User: Which surface of the bacterial enzyme nucleoside 2-deoxyribosyltransferase does this 66-residue minibinder cover?

Target: MKKRIFIAGIIQGSKVGKSIHSQDYRERLKKTLAEYFLDWEIYCPVTNHPNSVEYTDEEATKTFLYHVDLVKHSGLVVAYLPEASMGTAIEMWEAYKSGVPVWTITPMKENWVVRITSQRIFGSIEELEDYLAAGGRING

Starting binder: HKNAGEIARLTRIATKLYGQIEALQAKVAADGDLKSPISKPLLRTIRGLQREASATVNEIRRLAAQ

In silico complex, binder last:
């Protein structure tokens, strides 16, 4: 299993069209995770594919399938899920099926998919940060 | 290695930081509630020390790669 954290999160959610959610959470997560997982690759789809919302259907398909493959071979998935997202849910499921831990940041703590797929559920990035500061770890 | 002296110095600093972190983490564990008025300021201090430790280890790695 490669030492990679895959940051799963909403680029395009349940909103109409190609609306983009705020992406500032990604920089906060990347910085925090890098500080605690020093030898790990932190992969963020937005950083690696900044123009993905403008992709053709062919480009989008290839990118989506590539990301699913990365998830399946990662050491941890950190899912940022402020609202429902089909793409994020698929990534969480593929991680779960492959035995990859999923840490989910979401207000939807009662959502069945979240509860099934997540090793840990945090209500906020601050809760994740506090967990890590306290000595929290994968499978711990 | 050409940076062995500086790497050794930074390693001692990192070791001291980790010792301080562990002592504070033990106090947080004894409290048992990460949201409590006891643990929250301890967690802030731990975060600061952990950032310093991370930066120190990254500098060690940079020097070792030269």
């Amino acid at each position: 299993m490669k030492k990679r954290i895959f940051i799963a999160g909403i680029i395009q959610g349940s909103k109409v069209g190609k609306s983009i959610h705020s992406q500032d959470y990604r920089e906060r997560l990347k910085k925090t995770l890098a500080e605690y997982f020093l030898d790990w690759e932190i992969y963020c789809p937005v950083t690696n594919h900044p123009n993905s919302v403008e992709y053709t259907d062919e480009e989008a398909t290839k990118t989506f399938l590539y990301h699913v493959d990365l998830v399946k071979h990662s050491g941890l998935v950190v899912a940022y899920l402020p609202e429902a997202s089909m793409g994020t849910a698929i990534e969480m499921w593929e991680a779960y099926k492959s035995g990859v831990p999923v840490w989910t940041i979401t207000p939807m703590k009662e959502n069945w998919v979240v509860r099934i797929t997540s090793q840990r559920i945090f209500g906020s990035i601050e809760e994740l940060e506090d967990y890590l500061a306290a000595g929290g770890r994968i499978n711990g | 290695h050409k940076n062995a002296g500086e790497i050794a110095r930074l390693t001692r600093i990192a070791t001291k930081l980790y010792g301080q972190i562990e002592a504070l983490q033990a106090k947080v564990a004894a409290d048992g509630d990460l949201k409590s008025p006891i643990s929250k300021p301890l967690l802030r201090t731990i975060r600061g020390l952990q950032r310093e430790a991370s930066a120190t280890v990254n500098e060690i790695r940079r020097l070792a790669a030269q």

Reply: It covers a largely acidic patch in two parts. One is a helix near the target's C-terminus, bearing E127, D130, A133 and A134. The other is an earlier helix bearing E35 and Y36, along with L38 and D39 in the loop that follows.

The binder reaches the first part with Q25 from its helix 1, L34 and K35 from a loop, and L43, I46 and R47 from helix 2. Its Q50 spans both parts, and R51, S54, V57 and R61 continue along the second. All structures and effects here come from computational prediction, and none is confirmed by experiment.

User: What does the binder edit Q25S do in the first round?

Reply: It is predicted to be strongly deleterious. Q25, in helix 1, hydrogen bonds to the backbone of target A133 and rests against A134. With serine, the binder can no longer be placed on the target with confidence, so there are no reliable new contacts to describe. Serine is still polar, but it is probably too short to reach that backbone. The starting sequence remains the working design.

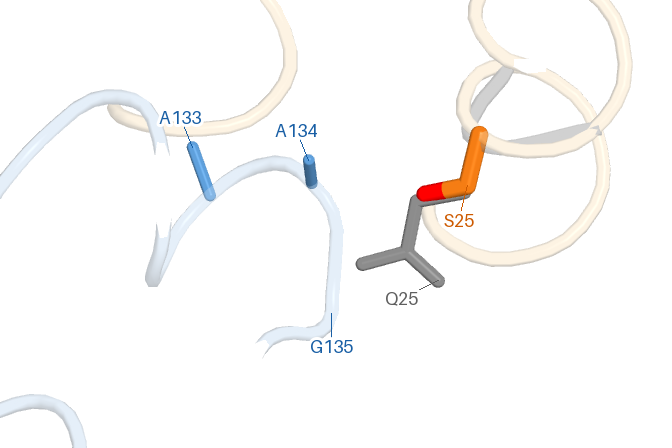
Q25S overlaid on the earlier pose near target A133, A134 and G135, with the old side chain in gray, the new one in orange and target residues in blue. Only one of the repeated predictions is pictured each time, with dashes for its possible hydrogen bonds; the text follows the consensus of the predictions, so the two can differ.

User: How about R47K, in helix 2?

Reply: This edit is predicted to be beneficial. The arginine lies against target A133 only. Lysine keeps that contact, adds packing against E129 and D130, and forms a salt bridge with D130. Both side chains are positive, so the gain presumably comes from fit, with the slimmer lysine settling closer to the acidic face of the helix. R47K enters the working design.

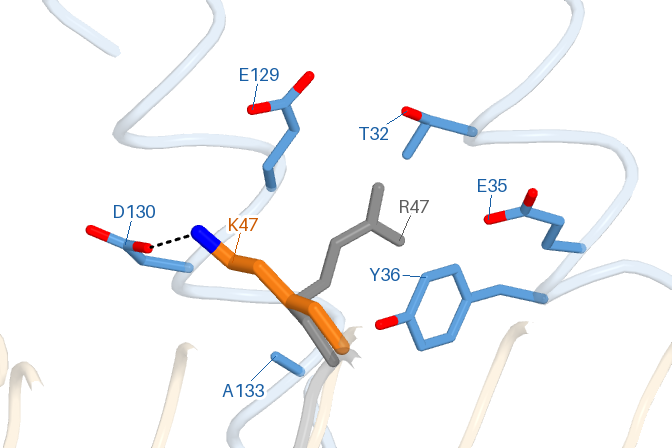
R47K with target residues including E129, D130 and A133.

User: What happens with Q25R?

Reply: The prediction is that Q25R is beneficial. Like glutamine, arginine hydrogen bonds to the backbone of target A133 and packs against A134. It also bonds to the backbone of L132 and touches G135.

The target's helix ends here, and the last turn of a helix typically leaves carbonyl oxygens without partners. A long side chain tipped with hydrogen bond donors and a positive charge is well suited to capping them, which may explain the gain. The working design now carries both R47K and Q25R.

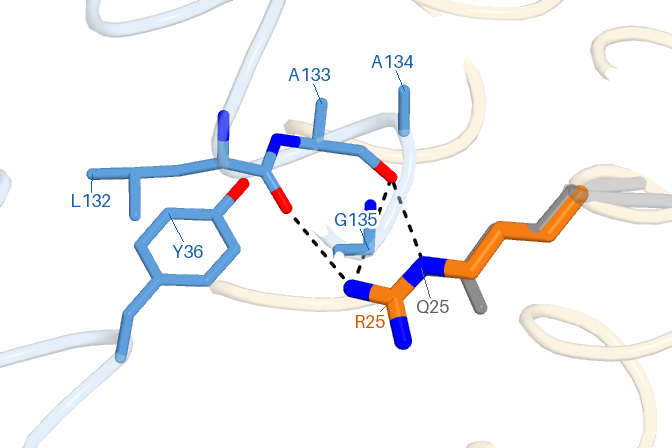
Q25R beside target L132, A133, A134 and G135.

User: And V57T, farther along helix 2?

Reply: That one is predicted to be neutral. Valine packs against L38 in the target's loop, and threonine does the same. The two have a similar branched shape, and trading a methyl group for a hydroxyl seems to matter little at this contact. The working design keeps V57.

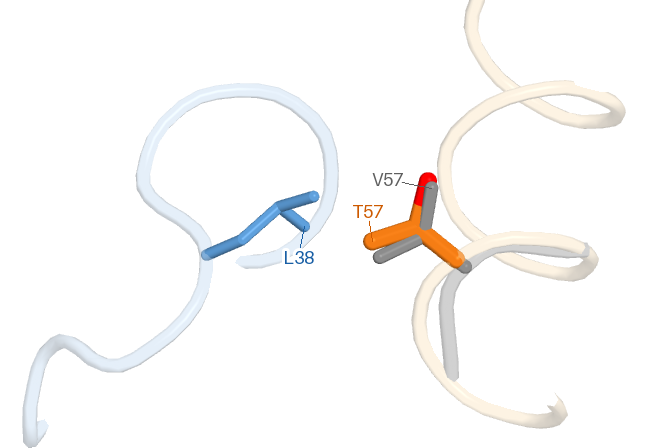
V57T next to target L38.

User: What is the effect of R25L?

Reply: A strongly deleterious effect is predicted. Arginine bonds to the backbone of target L132 and A133, whereas the leucine variant has no dependable placement on the target. Leucine could in principle pack against an alanine, but its side chain cannot donate a hydrogen bond. This suggests that nonpolar contact alone is not enough here, and R25 stays.

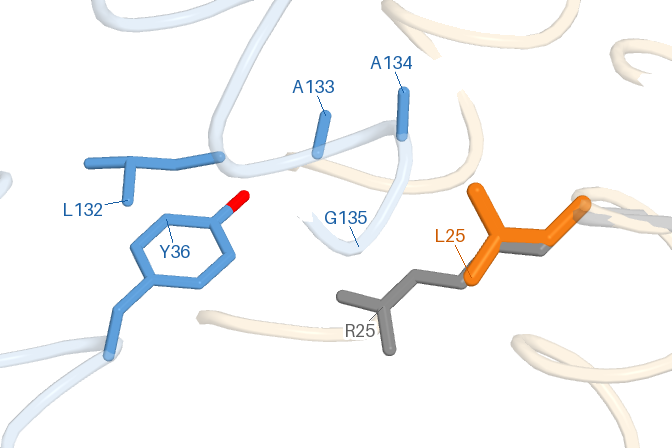
R25L overlaid on the earlier pose, with target L132, A133, A134 and G135.

User: What about R25G?

Reply: Glycine is also predicted to be strongly deleterious, and it leaves the binder's position uncertain. Removing the side chain removes the means of bonding to target L132 and A133 and of packing against A134 and G135. Glycine also tends to destabilize helices, so a less stable helix 1 could add to the loss. The edit is not kept.

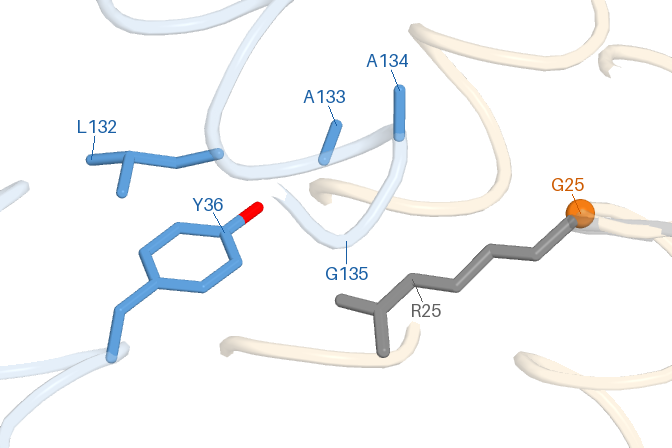
R25G superimposed on the earlier pose near target L132 through G135.

User: How does R25W fare?

Reply: It is predicted to be strongly deleterious, with no trustworthy arrangement of the complex. Tryptophan is large and has a hydrogen bond donor, but that donor is fixed in a rigid, uncharged ring. It probably cannot approach the backbone of target L132 and A133 as the flexible arginine does. The working design retains R25.

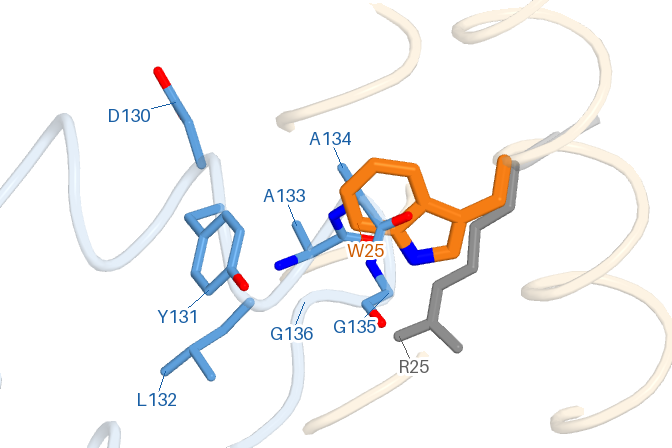
R25W overlaid on the earlier pose, alongside target D130 through G136.

User: What does I46E do?

Reply: The predictions make I46E strongly deleterious. I46, in helix 2, packs against the small nonpolar side chain of target A133, and with glutamate there is no convincing bound arrangement. A likely reason is that a carboxylate is costly to shield from water against an alanine, especially near backbone carbonyls and an already acidic surface. Isoleucine stays in the working design.

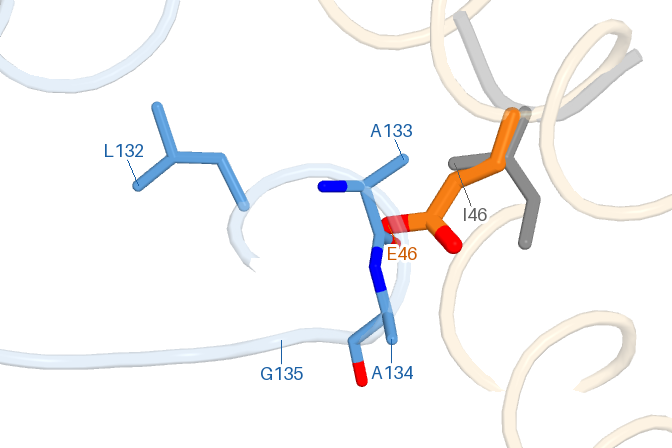
I46E superimposed on the earlier pose, with target L132, A133, A134 and G135.

User: What about R61E, toward the end of helix 2?

Reply: This charge reversal is predicted to be neutral. In the working design, R61 hydrogen bonds to the backbone of target L38 and lies against L38 and D39. Glutamate makes no lasting contact with the target, while binder S54 gains a hydrogen bond to the backbone of target E35.

That new bond may offset the loss, or this edge of the interface may simply contribute little. Either way, a visible contact is not necessarily one that the design depends on. With no clear gain, R61 remains.

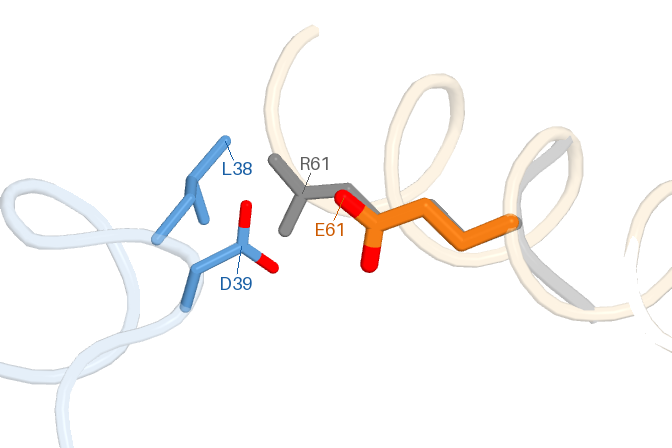
R61E near target L38 and D39.

User: And E52Q?

Reply: E52Q is predicted to be neutral. Position 52 is in helix 2, but neither glutamate nor glutamine there touches the target consistently. Removing a negative charge might seem helpful against an acidic patch, yet this one is apparently too far from the interface to matter. The working design is unchanged.

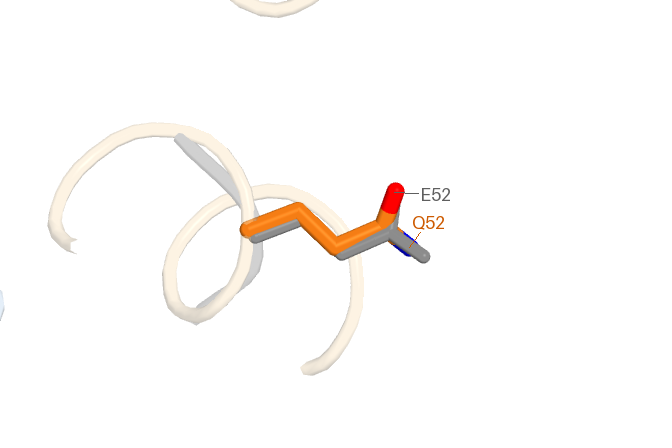
E52Q, with no target residue close enough to be drawn.

User: How does Q50T turn out?

Reply: The predicted effect is neutral. In the working design, Q50 reaches from helix 2 to hydrogen bond with the backbone of target E35, and it packs against Y36. The shorter threonine gives up the bond but packs against both E35 and Y36. That packing seems to serve about as well, so this particular hydrogen bond looks dispensable. Q50 is retained.

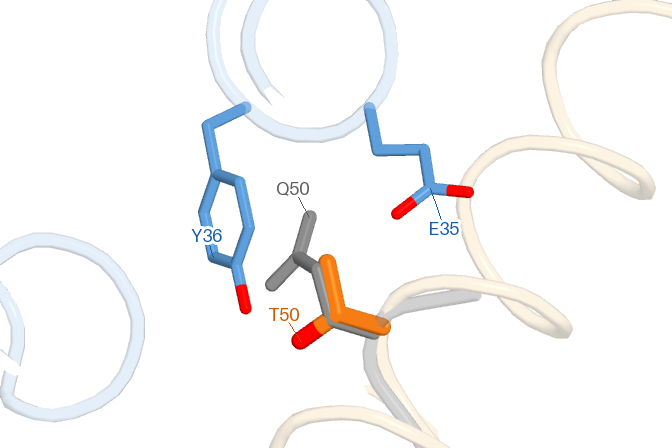
Q50T beside target E35 and Y36.

User: What does L34M do in the binder's loop?

Reply: It comes out neutral in the predictions. Leucine sits against target D130 and A134, while methionine only grazes them. The looser contact has no clear cost, which suggests that this loop position has some latitude, at least between nonpolar side chains of similar size. The working design keeps L34.

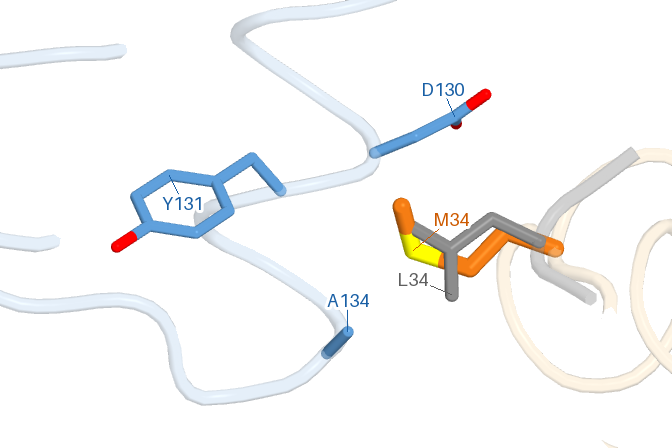
L34M with target D130, Y131 and A134.

User: What about V57A?

Reply: Alanine is predicted to be neutral here. Most of valine's packing against target L38 disappears, leaving only a glancing touch. That contact may be worth little, or alanine's preference for helices may make up for its loss. The edit is not carried forward.

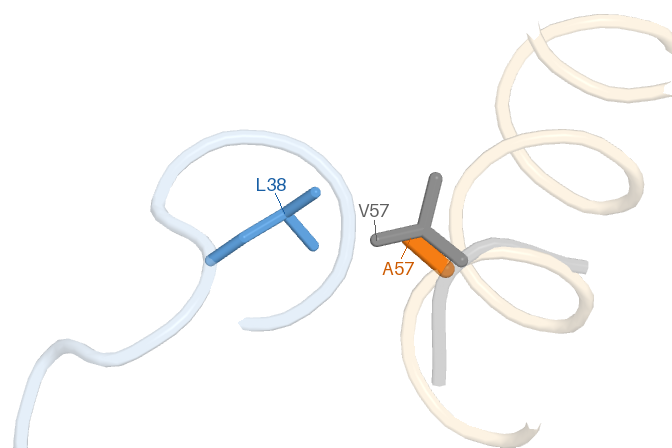
V57A next to target L38.

User: What is the outcome of L43F?

Reply: L43F is predicted to be strongly deleterious. Leucine, in helix 2, fits against target D130, A133 and A134. Phenylalanine still meets D130 and A134 but loses A133, and binder L34 loses its own contacts with D130 and A134. Binder S54 gains a hydrogen bond to the backbone of target E35, which evidently does not compensate.

The ring is probably too bulky for this spot and displaces the neighboring loop. Since L34M loosens the loop's contacts without a clear penalty, the poorer fit around A133 may be an important part of the damage. L43 stays.

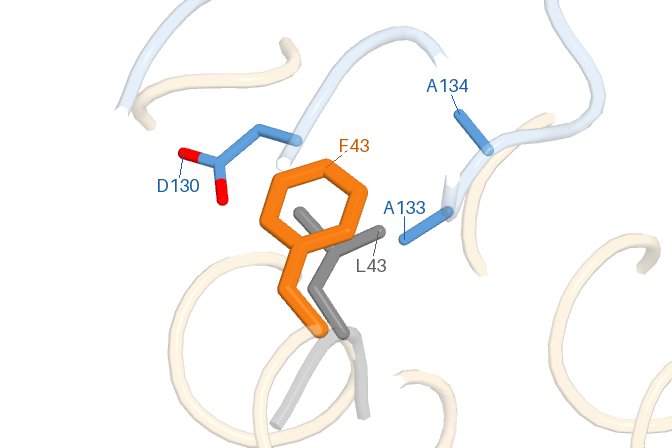
L43F against target D130, A133 and A134.

User: And R51K?

Reply: A neutral result is predicted. R51, in helix 2, packs against target E35 and forms a salt bridge with it, but it also lies near the positive charge of target K31. Lysine keeps the packing and remains near K31, without the salt bridge. The like charge nearby may limit what that bridge is worth, as may exposure to water. The working design keeps R51.

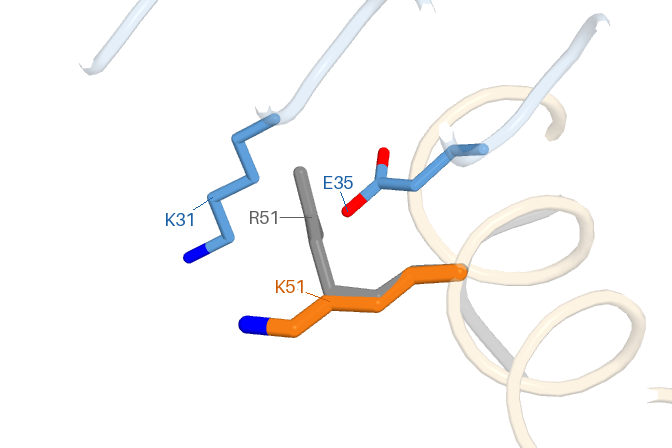
R51K near target K31 and E35.

User: What happens with K47E?

Reply: It is predicted to be strongly deleterious. Lysine packs against target E129, D130 and A133 and pairs its charge with D130, while the glutamate variant finds no reliable position on the target. Placing a carboxylate beside E129 and D130 likely turns attraction into repulsion. The same kind of charge reversal is tolerated at position 61, so its cost depends on where it falls. K47 remains.

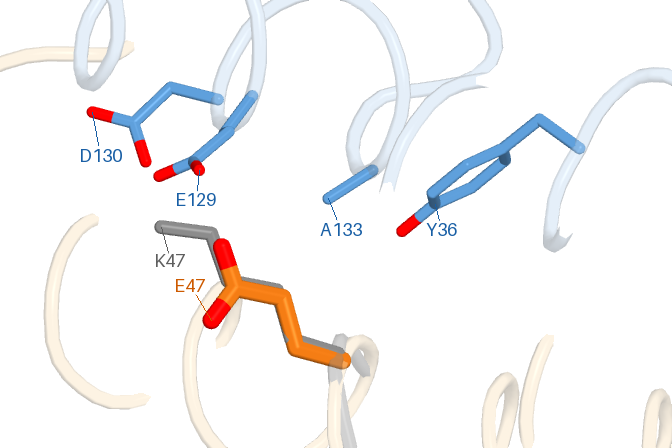
K47E overlaid on the earlier pose, with target Y36, E129, D130 and A133.

User: How about V57M?

Reply: Methionine is predicted to have a neutral effect. It packs against target L38, as valine does, and its extra length finds no new partner. With threonine, alanine and methionine all performing about like valine, position 57 appears permissive. V57 stays in the working design.

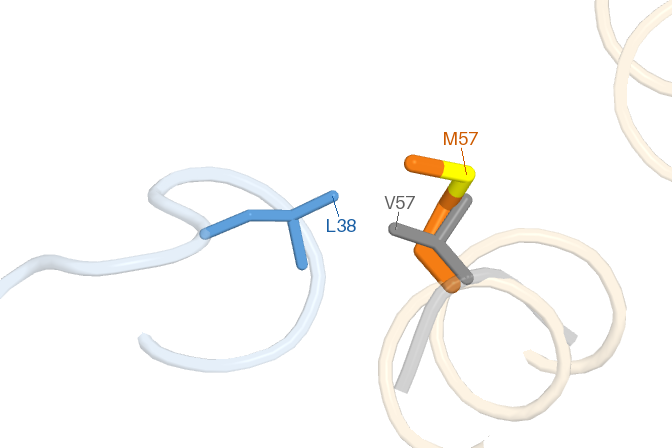
V57M beside target L38.

User: What does K47H do?

Reply: The edit is predicted to be neutral. Histidine gives up lysine's salt bridge and packing with target D130, and binder L34 loses its contact with D130 too. In exchange, histidine hydrogen bonds to target Y36 and to the backbone of E129, and packs against Y36, E129 and A133.

Histidine is mostly uncharged at neutral pH, so a positive charge does not seem essential here if other polar contacts replace the salt bridge. As it offers no clear improvement, the working design keeps K47.

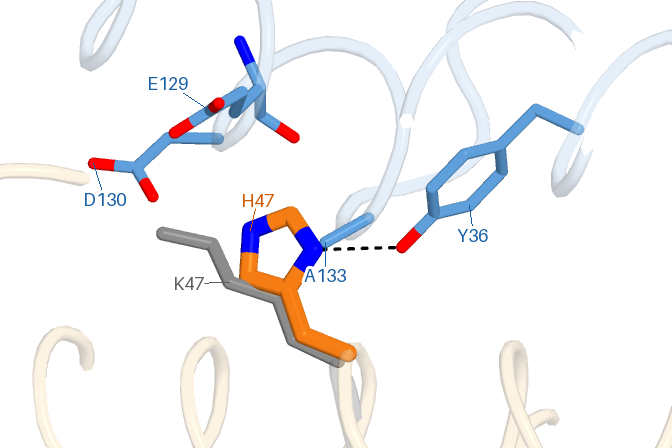
K47H among target Y36, E129, D130 and A133.

User: And R25Y?

Reply: Tyrosine is predicted to be strongly deleterious, and the model cannot settle on a placement for the binder. Its hydroxyl can donate a hydrogen bond, but it sits on a stiff ring that probably cannot reproduce arginine's fit to the backbone of target L132 and A133. Of the residues tried here, only glutamine and arginine support a well-defined complex, and both carry donors at the end of a long, flexible chain. R25 is kept.

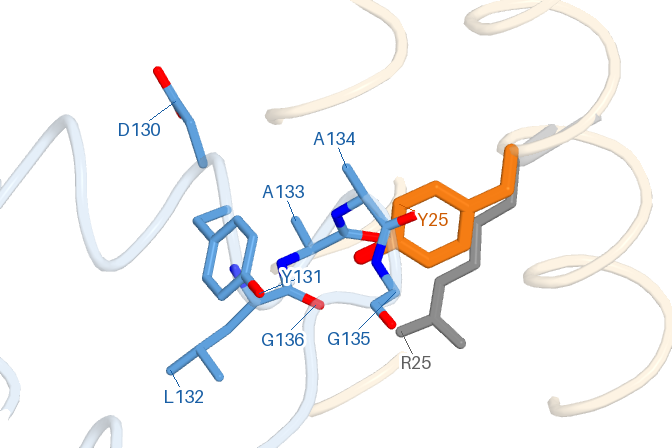
R25Y superimposed on the earlier pose, alongside target D130 through G136.

User: Which design is the best overall?

Reply: It is the starting binder with R47K and Q25R. Its interface is modelled with confidence, and it is predicted to be far better than the start.

Final binder: HKNAGEIARLTRIATKLYGQIEALRAKVAADGDLKSPISKPLLRTIKGLQREASATVNEIRRLAAQ

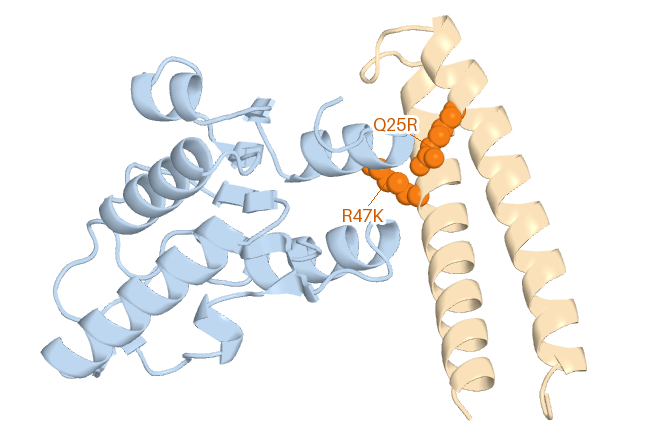
The whole final complex, with the target in pale blue, the binder in pale orange and the side chains that differ from the start as orange spheres.

User: What does this target want from a binder?

Reply: The predictions favor a close fit around the end of the target helix that runs through E129, D130, L132, A133 and A134. Binder positions 25, 43, 46 and 47 appear to carry that interface. Position 25 does best with a long, flexible hydrogen bond donor that reaches the target's backbone, arginine ahead of glutamine. Positions 43 and 46 favor the aliphatic leucine and isoleucine against A133. Position 47 favors lysine paired with D130, or histidine with its alternative hydrogen bonds.

The side facing target E35, Y36, L38 and D39 is more forgiving. The individual edits tried at binder positions 50, 51, 57 and 61 make little predicted difference, as do those at loop position 34 and at 52, away from the interface. What the predictions disfavor is a small, nonpolar or aromatic residue at 25, a bulky ring at 43, and a negative charge at 46 or 47.